# Stepwise mutation of a nanobody against Arabidopsis THO6

The starting design was a 119-residue nanobody (VHH) that could not be placed with confidence on its target, THO complex subunit 6 (THO6) from Arabidopsis thaliana. All structures and effects reported here came from computational prediction, not from measurement.

Target sequence: MYGDATNWNEDEYRESILKEREIETRTVFRTAWAPPARISNPDAFVVASSDGTLAFHSLNSLVSQSASFGYSKGQDVMVAEPERVVRAHEGPAYDVKFYGEDEDALLLSCGDDGRVRGWKWREFAESDVSLHLKENHLKPLLELINPQHKGPWGALSPMPEINAMSVDPQSGSVFTAAGDSCAYCWDVESGKIKMTFKGHSDYLHTVVSRSSASQILTGSEDGTARIWDCKTGKCVKVIGSQDKKSRLRVSSMALDGSESWLVCGQGKNLALWNLPASECVQTIPIPAHVQDVMFDEKQILTVGAEPLLRRFDLNGALLSQIHCAPCSVFSISLHPAGVVAVGGYGGIVDVISQFGSHLCTFRSSSL

Starting nanobody sequence: DVQLVESGGGLVQAGGSLRLSCAASGFTFSRYAMYWGRQAPGKGREWVSGISYSGSSTYYASSVKGRFTISRDNAKNTLYLQMNNLKPEDTALYYCARWLSGTEPFDYWGQGTQVTVSS

The two are predicted to dock like this:
Amino acid sequence: MYGDATNWNEDEYRESILKEREIETRTVFRTAWAPPARISNPDAFVVASSDGTLAFHSLNSLVSQSASFGYSKGQDVMVAEPERVVRAHEGPAYDVKFYGEDEDALLLSCGDDGRVRGWKWREFAESDVSLHLKENHLKPLLELINPQHKGPWGALSPMPEINAMSVDPQSGSVFTAAGDSCAYCWDVESGKIKMTFKGHSDYLHTVVSRSSASQILTGSEDGTARIWDCKTGKCVKVIGSQDKKSRLRVSSMALDGSESWLVCGQGKNLALWNLPASECVQTIPIPAHVQDVMFDEKQILTVGAEPLLRRFDLNGALLSQIHCAPCSVFSISLHPAGVVAVGGYGGIVDVISQFGSHLCTFRSSSL
Amino acid sequence: DVQLVESGGGLVQAGGSLRLSCAASGFTFSRYAMYWGRQAPGKGREWVSGISYSGSSTYYASSVKGRFTISRDNAKNTLYLQMNNLKPEDTALYYCARWLSGTEPFDYWGQGTQVTVSS
Repeated sequence: MYGDATNWNEDEYRESILKEREIETRTVFRTAWAPPARISNPDAFVVASSDGTLAFHSLNSLVSQSASFGYSKGQDVMVAEPERVVRAHEGPAYDVKFYGEDEDALLLSCGDDGRVRGWKWREFAESDVSLHLKENHLKPLLELINPQHKGPWGALSPMPEINAMSVDPQSGSVFTAAGDSCAYCWDVESGKIKMTFKGHSDYLHTVVSRSSASQILTGSEDGTARIWDCKTGKCVKVIGSQDKKSRLRVSSMALDGSESWLVCGQGKNLALWNLPASECVQTIPIPAHVQDVMFDEKQILTVGAEPLLRRFDLNGALLSQIHCAPCSVFSISLHPAGVVAVGGYGGIVDVISQFGSHLCTFRSSSL
Repeated sequence: DVQLVESGGGLVQAGGSLRLSCAASGFTFSRYAMYWGRQAPGKGREWVSGISYSGSSTYYASSVKGRFTISRDNAKNTLYLQMNNLKPEDTALYYCARWLSGTEPFDYWGQGTQVTVSS
């Protein structure tokens, strides 16, 4: 879990660029494309940032802003005005997901404050108001709050952060990966926890639902991934080693469309698993720590602590490598049309066409 | 190996102030919530204050709220407790502890530093 970009150099102020400096010290933790089959424009996407905001952007608007942007210095990155901004969390926003596919889909976010918040996407995206929200008028429809735990000496645990979410479209359940080393299954309508997945010995980085098997998979700082039966809450398999010497966090995981192939980002490696065979079939070394992975059909996309988007086949062959503007990249989002958004350090988002060309590069303005 | 070393205790008059420090090593300090606890002579352990891994949330026992301030410096791997307006009932061995994970509390604590408040 990364989330403390606010330690930067507050003692070096220049009155003429103070606001620009604040924008440049943010981190984008997640981007997500809005549902393309709805009334939303398929070019809409959301950016979740270390300042706790969610920002809605339109690719058409970004391209227009980019075309009129006057580059005066070689290092300048356009600061783009979002279509909508809300303050979703106290502290960083770590993940966003869409719940549902119709025009009534919910935009869900989670963050350091231990909460999931949700908005009706149509209301979030449909706005006649200006680009700036004066008092954050849009209230969340939904709020899920992590449990605090009792400890000895009369202590209560800190509020556990929520690092990642997964939505199971078949069951309609939302799963969270939390800083208390547990994952939770939530009933969105009641706001209550339906199931607790307890067994990891350190906080969770990632959670992925496997609908076809009624399972979820979790990845942890403890160096393991675990597969859980959603009906019983029991761990059915542990992947990886808890030995201190060889323990590397499992930072990201993804399933392919068949839910038979799993890719895990662990340290400086991608581990590819065939789940029916319970076999690791490939390990792909990566020069930098892996921070996000996903499947594009049978190809693997990955980003990490370097300014590169890499694509591999299932045999581990590098198919492409694209330079990204963020020097450290935390998020990959793939649109069905093949357009990719990546986001990371410096508050920077890159939007890359299906052919590998950069459509725009920008920093989202802050509230 | 995990180590927590407390310092800054001593003898102080009622109404006085002390600042305790806890130096942490052997683990990634910035990823764990940290707590102060204390044990008065002849009594059981009690919690005093806690702080989230980032420092964004702080927690206090009712007996010290408003008088004690917990803080952390993740760059220096150090936890602090500023104790103001000390009372004789604050006399205790003070120790810092790491909250391991959400449901599994304190797995390591230091030897402690003695605070003695004279009336």

Residues are numbered sequentially along each chain, without an antibody numbering scheme, and all mutations were in the binder. Each variant was built on and compared with the current lead, the best design up to that point.

## 1. T103→D + E104→Y + P105→E

Three consecutive CDR3 residues were replaced, none with assignable contacts in the uncertain starting complex. The variant was predicted to bind more tightly and became the current lead.

Y104 lay against target H149 and hydrogen-bonded to it, E105 grazed target P152, and D103 had no consistent partner. Tyrosine offers a histidine both an aromatic face and a hydroxyl, which may have helped to anchor the loop, although the mutations were not tested separately.

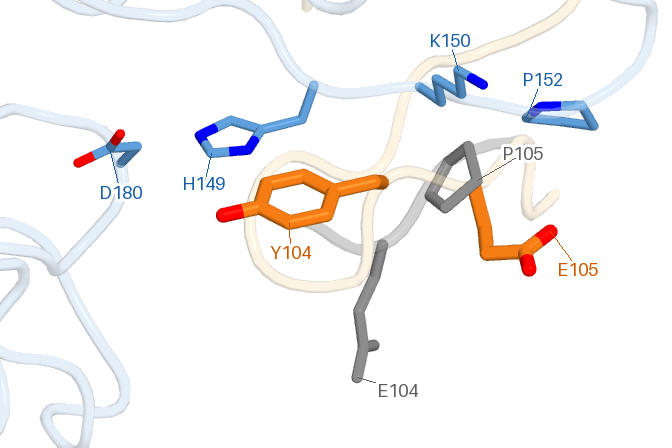
E104→Y + P105→E near target H149, K150, P152 and D180, with the old binder laid onto the new pose, old side chains in gray, new ones in orange and target residues in blue. The close-ups each come from a single predicted structure, whose polar contacts are dashed; a bond that most other predictions lack is treated as absent in the text.

## 2. A33→T + S57→R + L100→K

In the current lead, A33 in CDR1 just reached target P158, while S57 in CDR2 and L100 in CDR3 made no lasting contact. The modelled interaction got weaker, and the variant was dropped.

T33 rested on target P158, R57 lay against target D113 and hydrogen-bonded to its backbone, and K100 brushed target S201. Binder R31 also came close to target R249. Repulsion between these arginines, or the extra bulk at position 33, may have outweighed the new contacts.

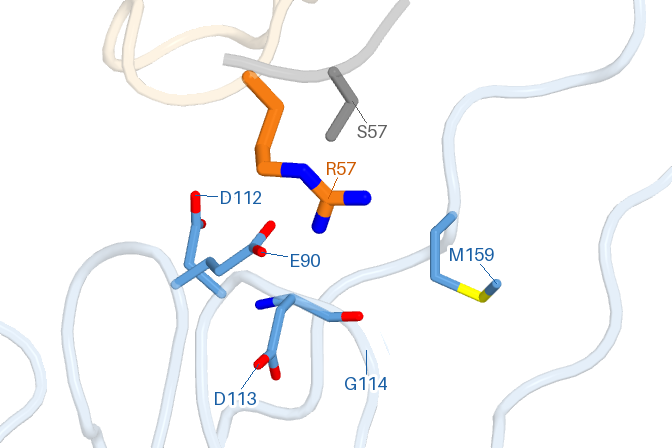
S57→R with target E90, D112, D113, G114 and M159.

## 3. D103→R

This mutation reversed the charge of a CDR3 residue that had no regular partner on the target. It was predicted to impair binding, so D103 stayed.

The nanobody no longer had a reliable placement. No lost contact of D103 explained this, but an acidic side chain may have suited the loop's shape or its electrostatic surroundings better than a long, basic one.

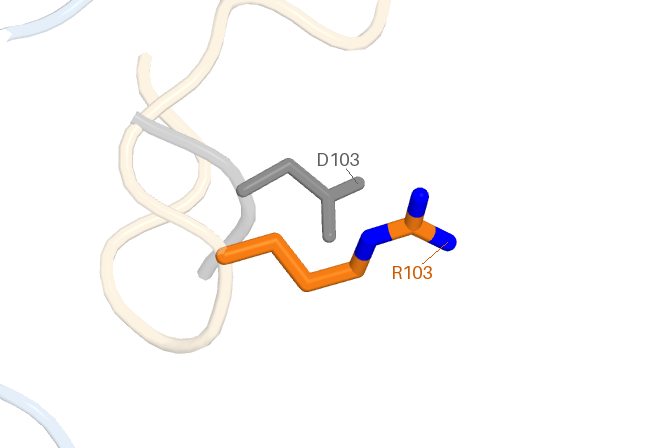
D103→R, with no target residue close enough to be drawn.

## 4. A97→Y + W99→S + S101→H + Y104→L

Four CDR3 positions changed together. A97 had sat against target W153, W99 had covered target G151, S157 and P158, S101 had grazed target G179, and Y104 had held target H149 through packing and a hydrogen bond. The variant was predicted to bind far more weakly and was discarded.

No dependable pose remained. Removing the rings at 99 and 104 probably cost packing surface, and tyrosine at 97 may have crowded target W153, but the loss could not be assigned to any one mutation.

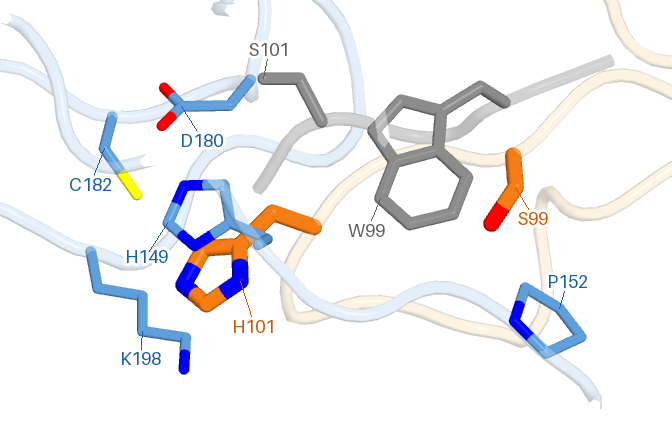
W99→S + S101→H with target H149, P152, D180, C182 and K198, the old binder superposed on the new pose.

## 5. Y59→A + D103→R

Y59 in CDR2 had leaned on target P158 and hydrogen-bonded to the backbone of target M159, whereas D103 lacked a steady contact. The pair was predicted to be very harmful, and the current lead was retained.

The binder's position again became uncertain. Because the loss was greater than with D103→R alone, the tyrosine probably mattered in its own right. Alanine could supply neither its ring nor its hydroxyl.

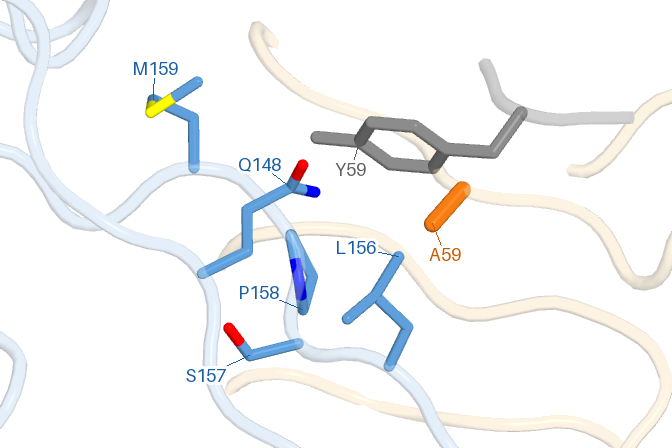
Y59→A beside target Q148, L156, S157, P158 and M159.

## 6. G50→S + S57→R + L100→K

G50 and S57 in CDR2 and L100 in CDR3 had all lacked persistent contacts. Their joint replacement was predicted to be harmless but brought no clear gain, and it was not kept.

S50 hydrogen-bonded to the backbone of target L156 and touched target P158. R57 formed a salt bridge with target E90 and lay on target D113, while K100 found no partner. However, binder W47 lost its hydrogen bond to the backbone of target G154, and binder W99 and W109 lost their packing against target P158 and W153, respectively. The gains and losses may have cancelled.

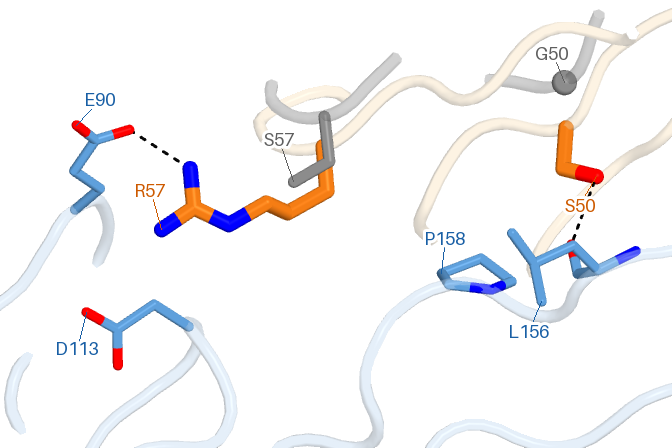
S57→R + G50→S with target E90, D113, L156 and P158.

## 7. S30→E + S54→K + S57→R + L100→K

These mutations spanned all three CDRs, at positions that had not consistently engaged the target. The modelled interaction got slightly stronger, and the variant became the current lead.

K54 hydrogen-bonded to target Y94, R57 rested on target D113, K100 skimmed target S201, and E30 remained unengaged. Positive charge in CDR2 plausibly suited the acidic patch of target E90, D112 and D113. Yet S57→R + L100→K had now accompanied a loss, no change and a small gain, so the other mutations evidently influenced the result.

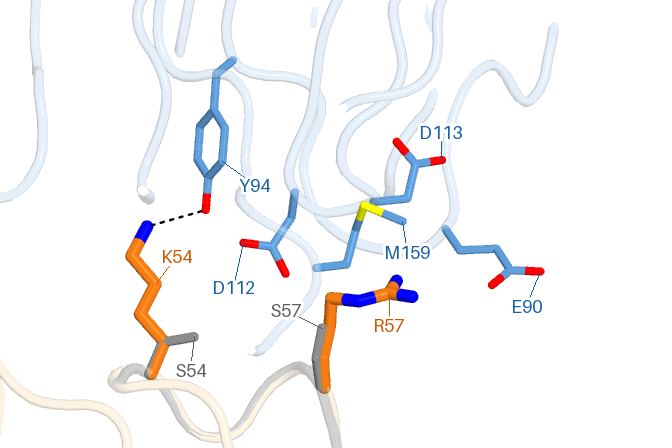
S57→R + S54→K with target E90, Y94, D112, D113 and M159, the old binder overlaid on the new pose.

## 8. A33→H + S101→K

A33 lightly touched target P158 in the current lead, and S101 hydrogen-bonded to target S181. Predicted binding was about the same after the exchange, and the variant was set aside.

H33 packed against target P158, and K101 lay along target D202 and formed a salt bridge with it. Elsewhere, binder K54 gained a salt bridge to target D112 and binder K76 a hydrogen bond to target N9, while binder D73 approached the like-charged target E12. Favorable charge pairing may have been offset by that repulsion or by a cost at position 33.

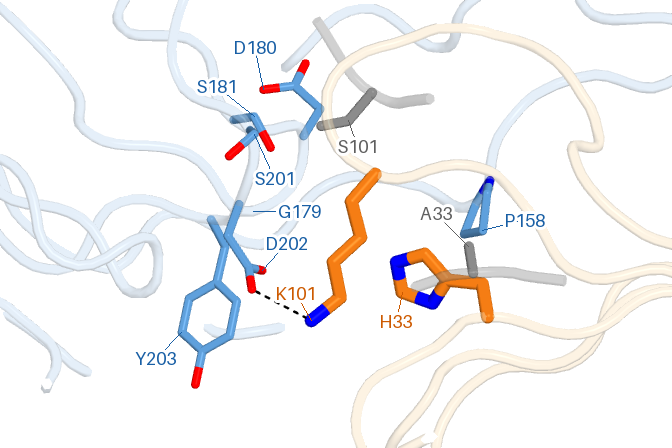
S101→K + A33→H with target P158, G179, D180, S181, S201, D202 and Y203.

## 9. G102→R

G102 in CDR3 had made only glancing contact with target D180, S181 and K198. Arginine was predicted to neither improve nor impair binding appreciably, so glycine was retained.

R102 rested on target S201 and used its backbone to hydrogen-bond to target K198. Binder S101 gained packing against target D180, and binder Y104 a hydrogen bond to target K198. The site apparently had room for a long side chain, but the contacts did not explain the lack of benefit.

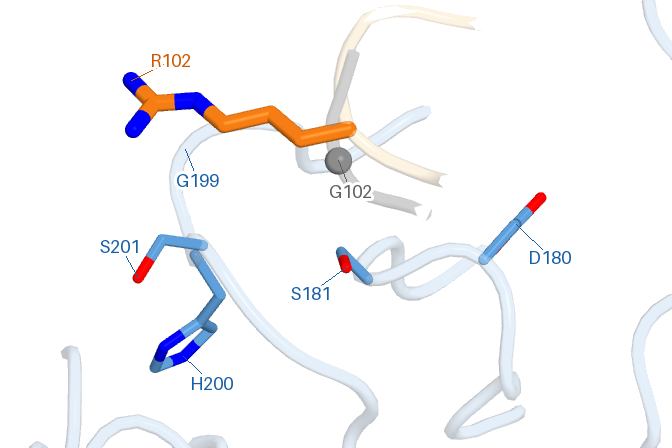
G102→R near target D180, S181, G199, H200 and S201.

## 10. T28→D + E30→S + S101→Q

T28 and E30 in CDR1 had no stable partners, and S101 was hydrogen-bonded to target S181. The modelled interaction was essentially unchanged, and none of the mutations was carried forward.

D28 and S30 were likewise unengaged, while Q101 hydrogen-bonded to the backbone of target G179. Binder R31 gained a hydrogen bond to target Y203, as did the backbone of binder G102 to target K198. Trading one neutral hydrogen bond for another at 101 was probably an even exchange.

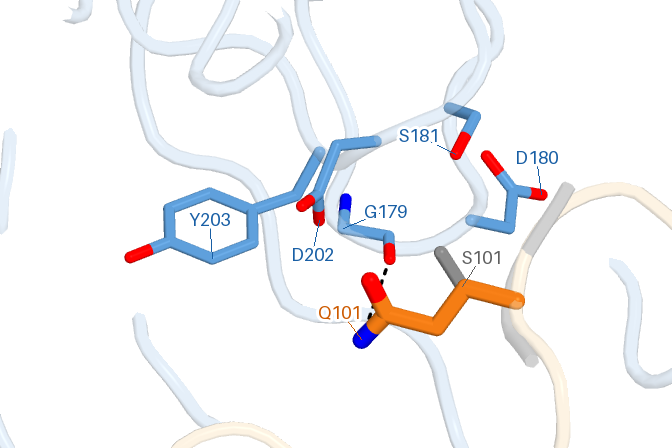
S101→Q with target G179, D180, S181, D202 and Y203.

## 11. A33→H

A33, at the edge of target P158, was this time mutated alone. The variant was predicted to bind more weakly, and alanine stayed.

H33 again packed against target P158, so closer contact did not mean a better interface. Both threonine and histidine had now appeared here in weaker predictions, suggesting a preference for a small residue. The neutral result of variant 8 implied that S101→K had compensated for the histidine.

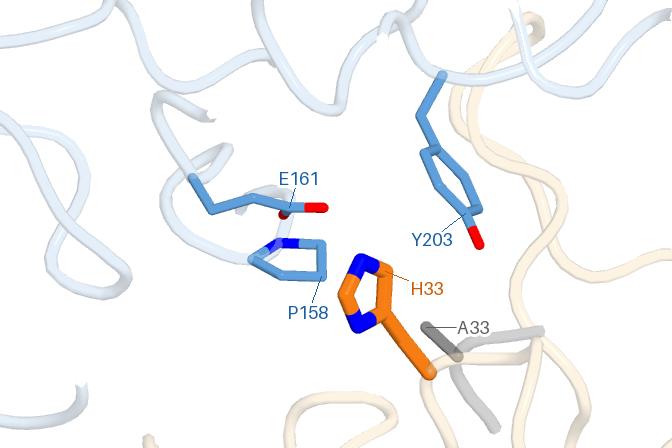
A33→H beside target P158, E161 and Y203.

## 12. S52→K + S101→K + G102→D

S52 in CDR2 had no sustained contact, S101 hydrogen-bonded to target S181, and G102 brushed target D180, S181 and K198. The combination was predicted to improve binding and became the current lead.

K52 lay across target P158, hydrogen-bonded to the backbone of target M159 and formed a salt bridge with target E161. K101 packed against target D202 and paired with its charge, while hydrogen-bonding through its own backbone to target S181. D102 rested on target S201, and binder D103 gained a salt bridge with target K198.

The lysines seemed to supply the reach and charge that serine lacked. A contribution from K101 agreed with variants 8 and 11, although the share of each mutation here was unresolved.

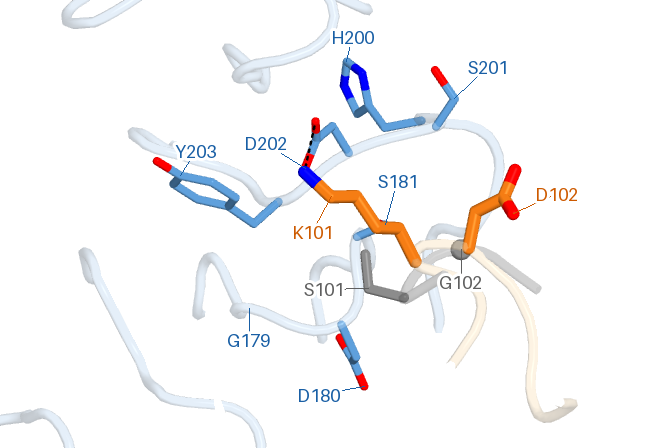
S101→K + G102→D with target G179, D180, S181, H200, S201, D202 and Y203.

## 13. W99→A

W99 in CDR3 spread over target G151, P152, L156, S157 and P158. With alanine in its place, the modelled interaction got far weaker, and the mutation was rejected.

The nanobody could no longer be positioned reliably. This single change isolated the tryptophan, whose broad indole ring probably supported both sides of the target loop in a way that a methyl group could not. The large loss in variant 4, which included W99→S, was consistent with this reading.

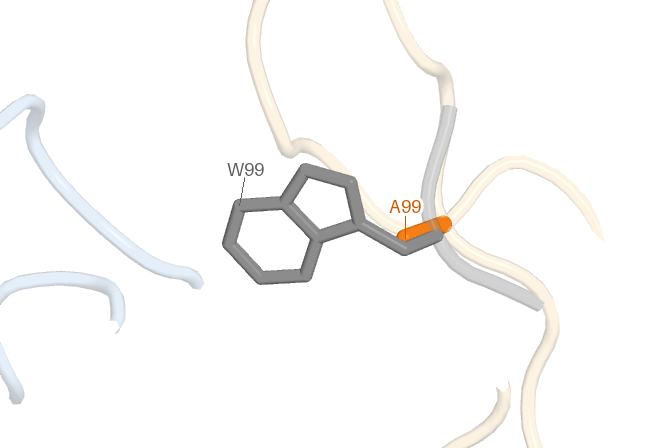
W99→A, with the old binder laid onto the new pose and no target residue near enough to be drawn.

## 14. Y35→L

Y35 in CDR1 sat against target A155 and P158 and hydrogen-bonded to the backbone of target L156. Leucine was predicted to impair binding severely, so tyrosine was kept.

No well-defined complex emerged. Leucine is hydrophobic but lacks both the flat ring and the hydroxyl, so hydrophobicity alone appeared insufficient here. Which feature mattered more was not established.

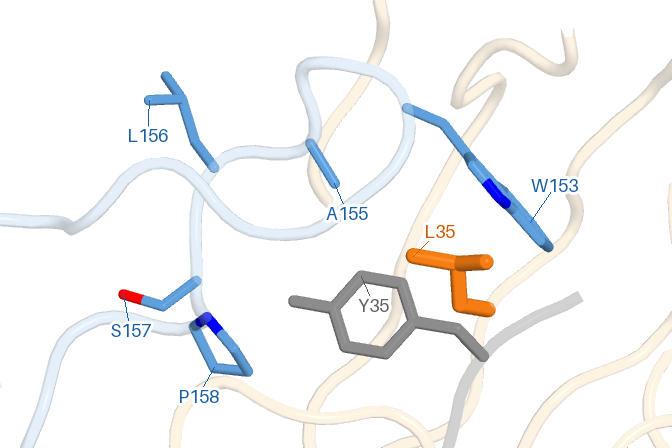
Y35→L with target W153, A155, L156, S157 and P158.

## The final design and the target's preferences

Variant 12 was the best design overall, carrying S30→E + S52→K + S54→K + S57→R + L100→K + S101→K + G102→D + T103→D + E104→Y + P105→E. It was predicted to bind far more tightly than the starting nanobody, with moderate confidence in the modelled interface.

Final nanobody sequence: DVQLVESGGGLVQAGGSLRLSCAASGFTFERYAMYWGRQAPGKGREWVSGIKYKGSRTYYASSVKGRFTISRDNAKNTLYLQMNNLKPEDTALYYCARWKKDDYEFDYWGQGTQVTVSS

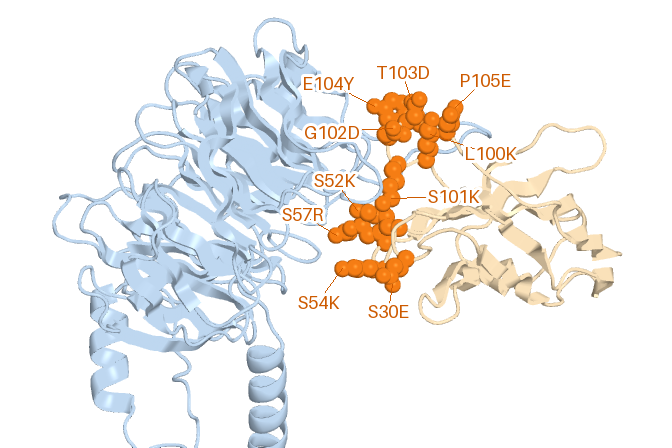
The whole final complex, with the target in pale blue, the binder in pale orange and side chains that differ from the start as orange spheres.

The predictions favored an aromatic surface around the target loop from H149 to M159. Binder W99 and Y35 had the clearest support, from single mutations, followed by Y59. Both tyrosines combined packing with hydrogen bonds to the target backbone, and binder Y104 engaged target H149. Target W153 was surrounded by binder A97 and F106 and by framework residues R45, W47, Y95 and W109, although none of these was mutated alone.

Around this core, the predictions favored complementary charges, on evidence drawn mostly from combined mutations. Long basic side chains reached the target's acidic residues: binder K52 paired with target E161, K101 with target D202, R57 with target E90 and D112, and R31 with target D202 and E221. Binder position 103 suited an acid, which ultimately paired with target K198.

The predictions argued against removing the rings at binder positions 35, 59 and 99, enlarging A33, or placing arginine at 103. Extra contacts alone often brought no gain. The favored binder kept its aromatic core intact and matched the target's charges around the rim.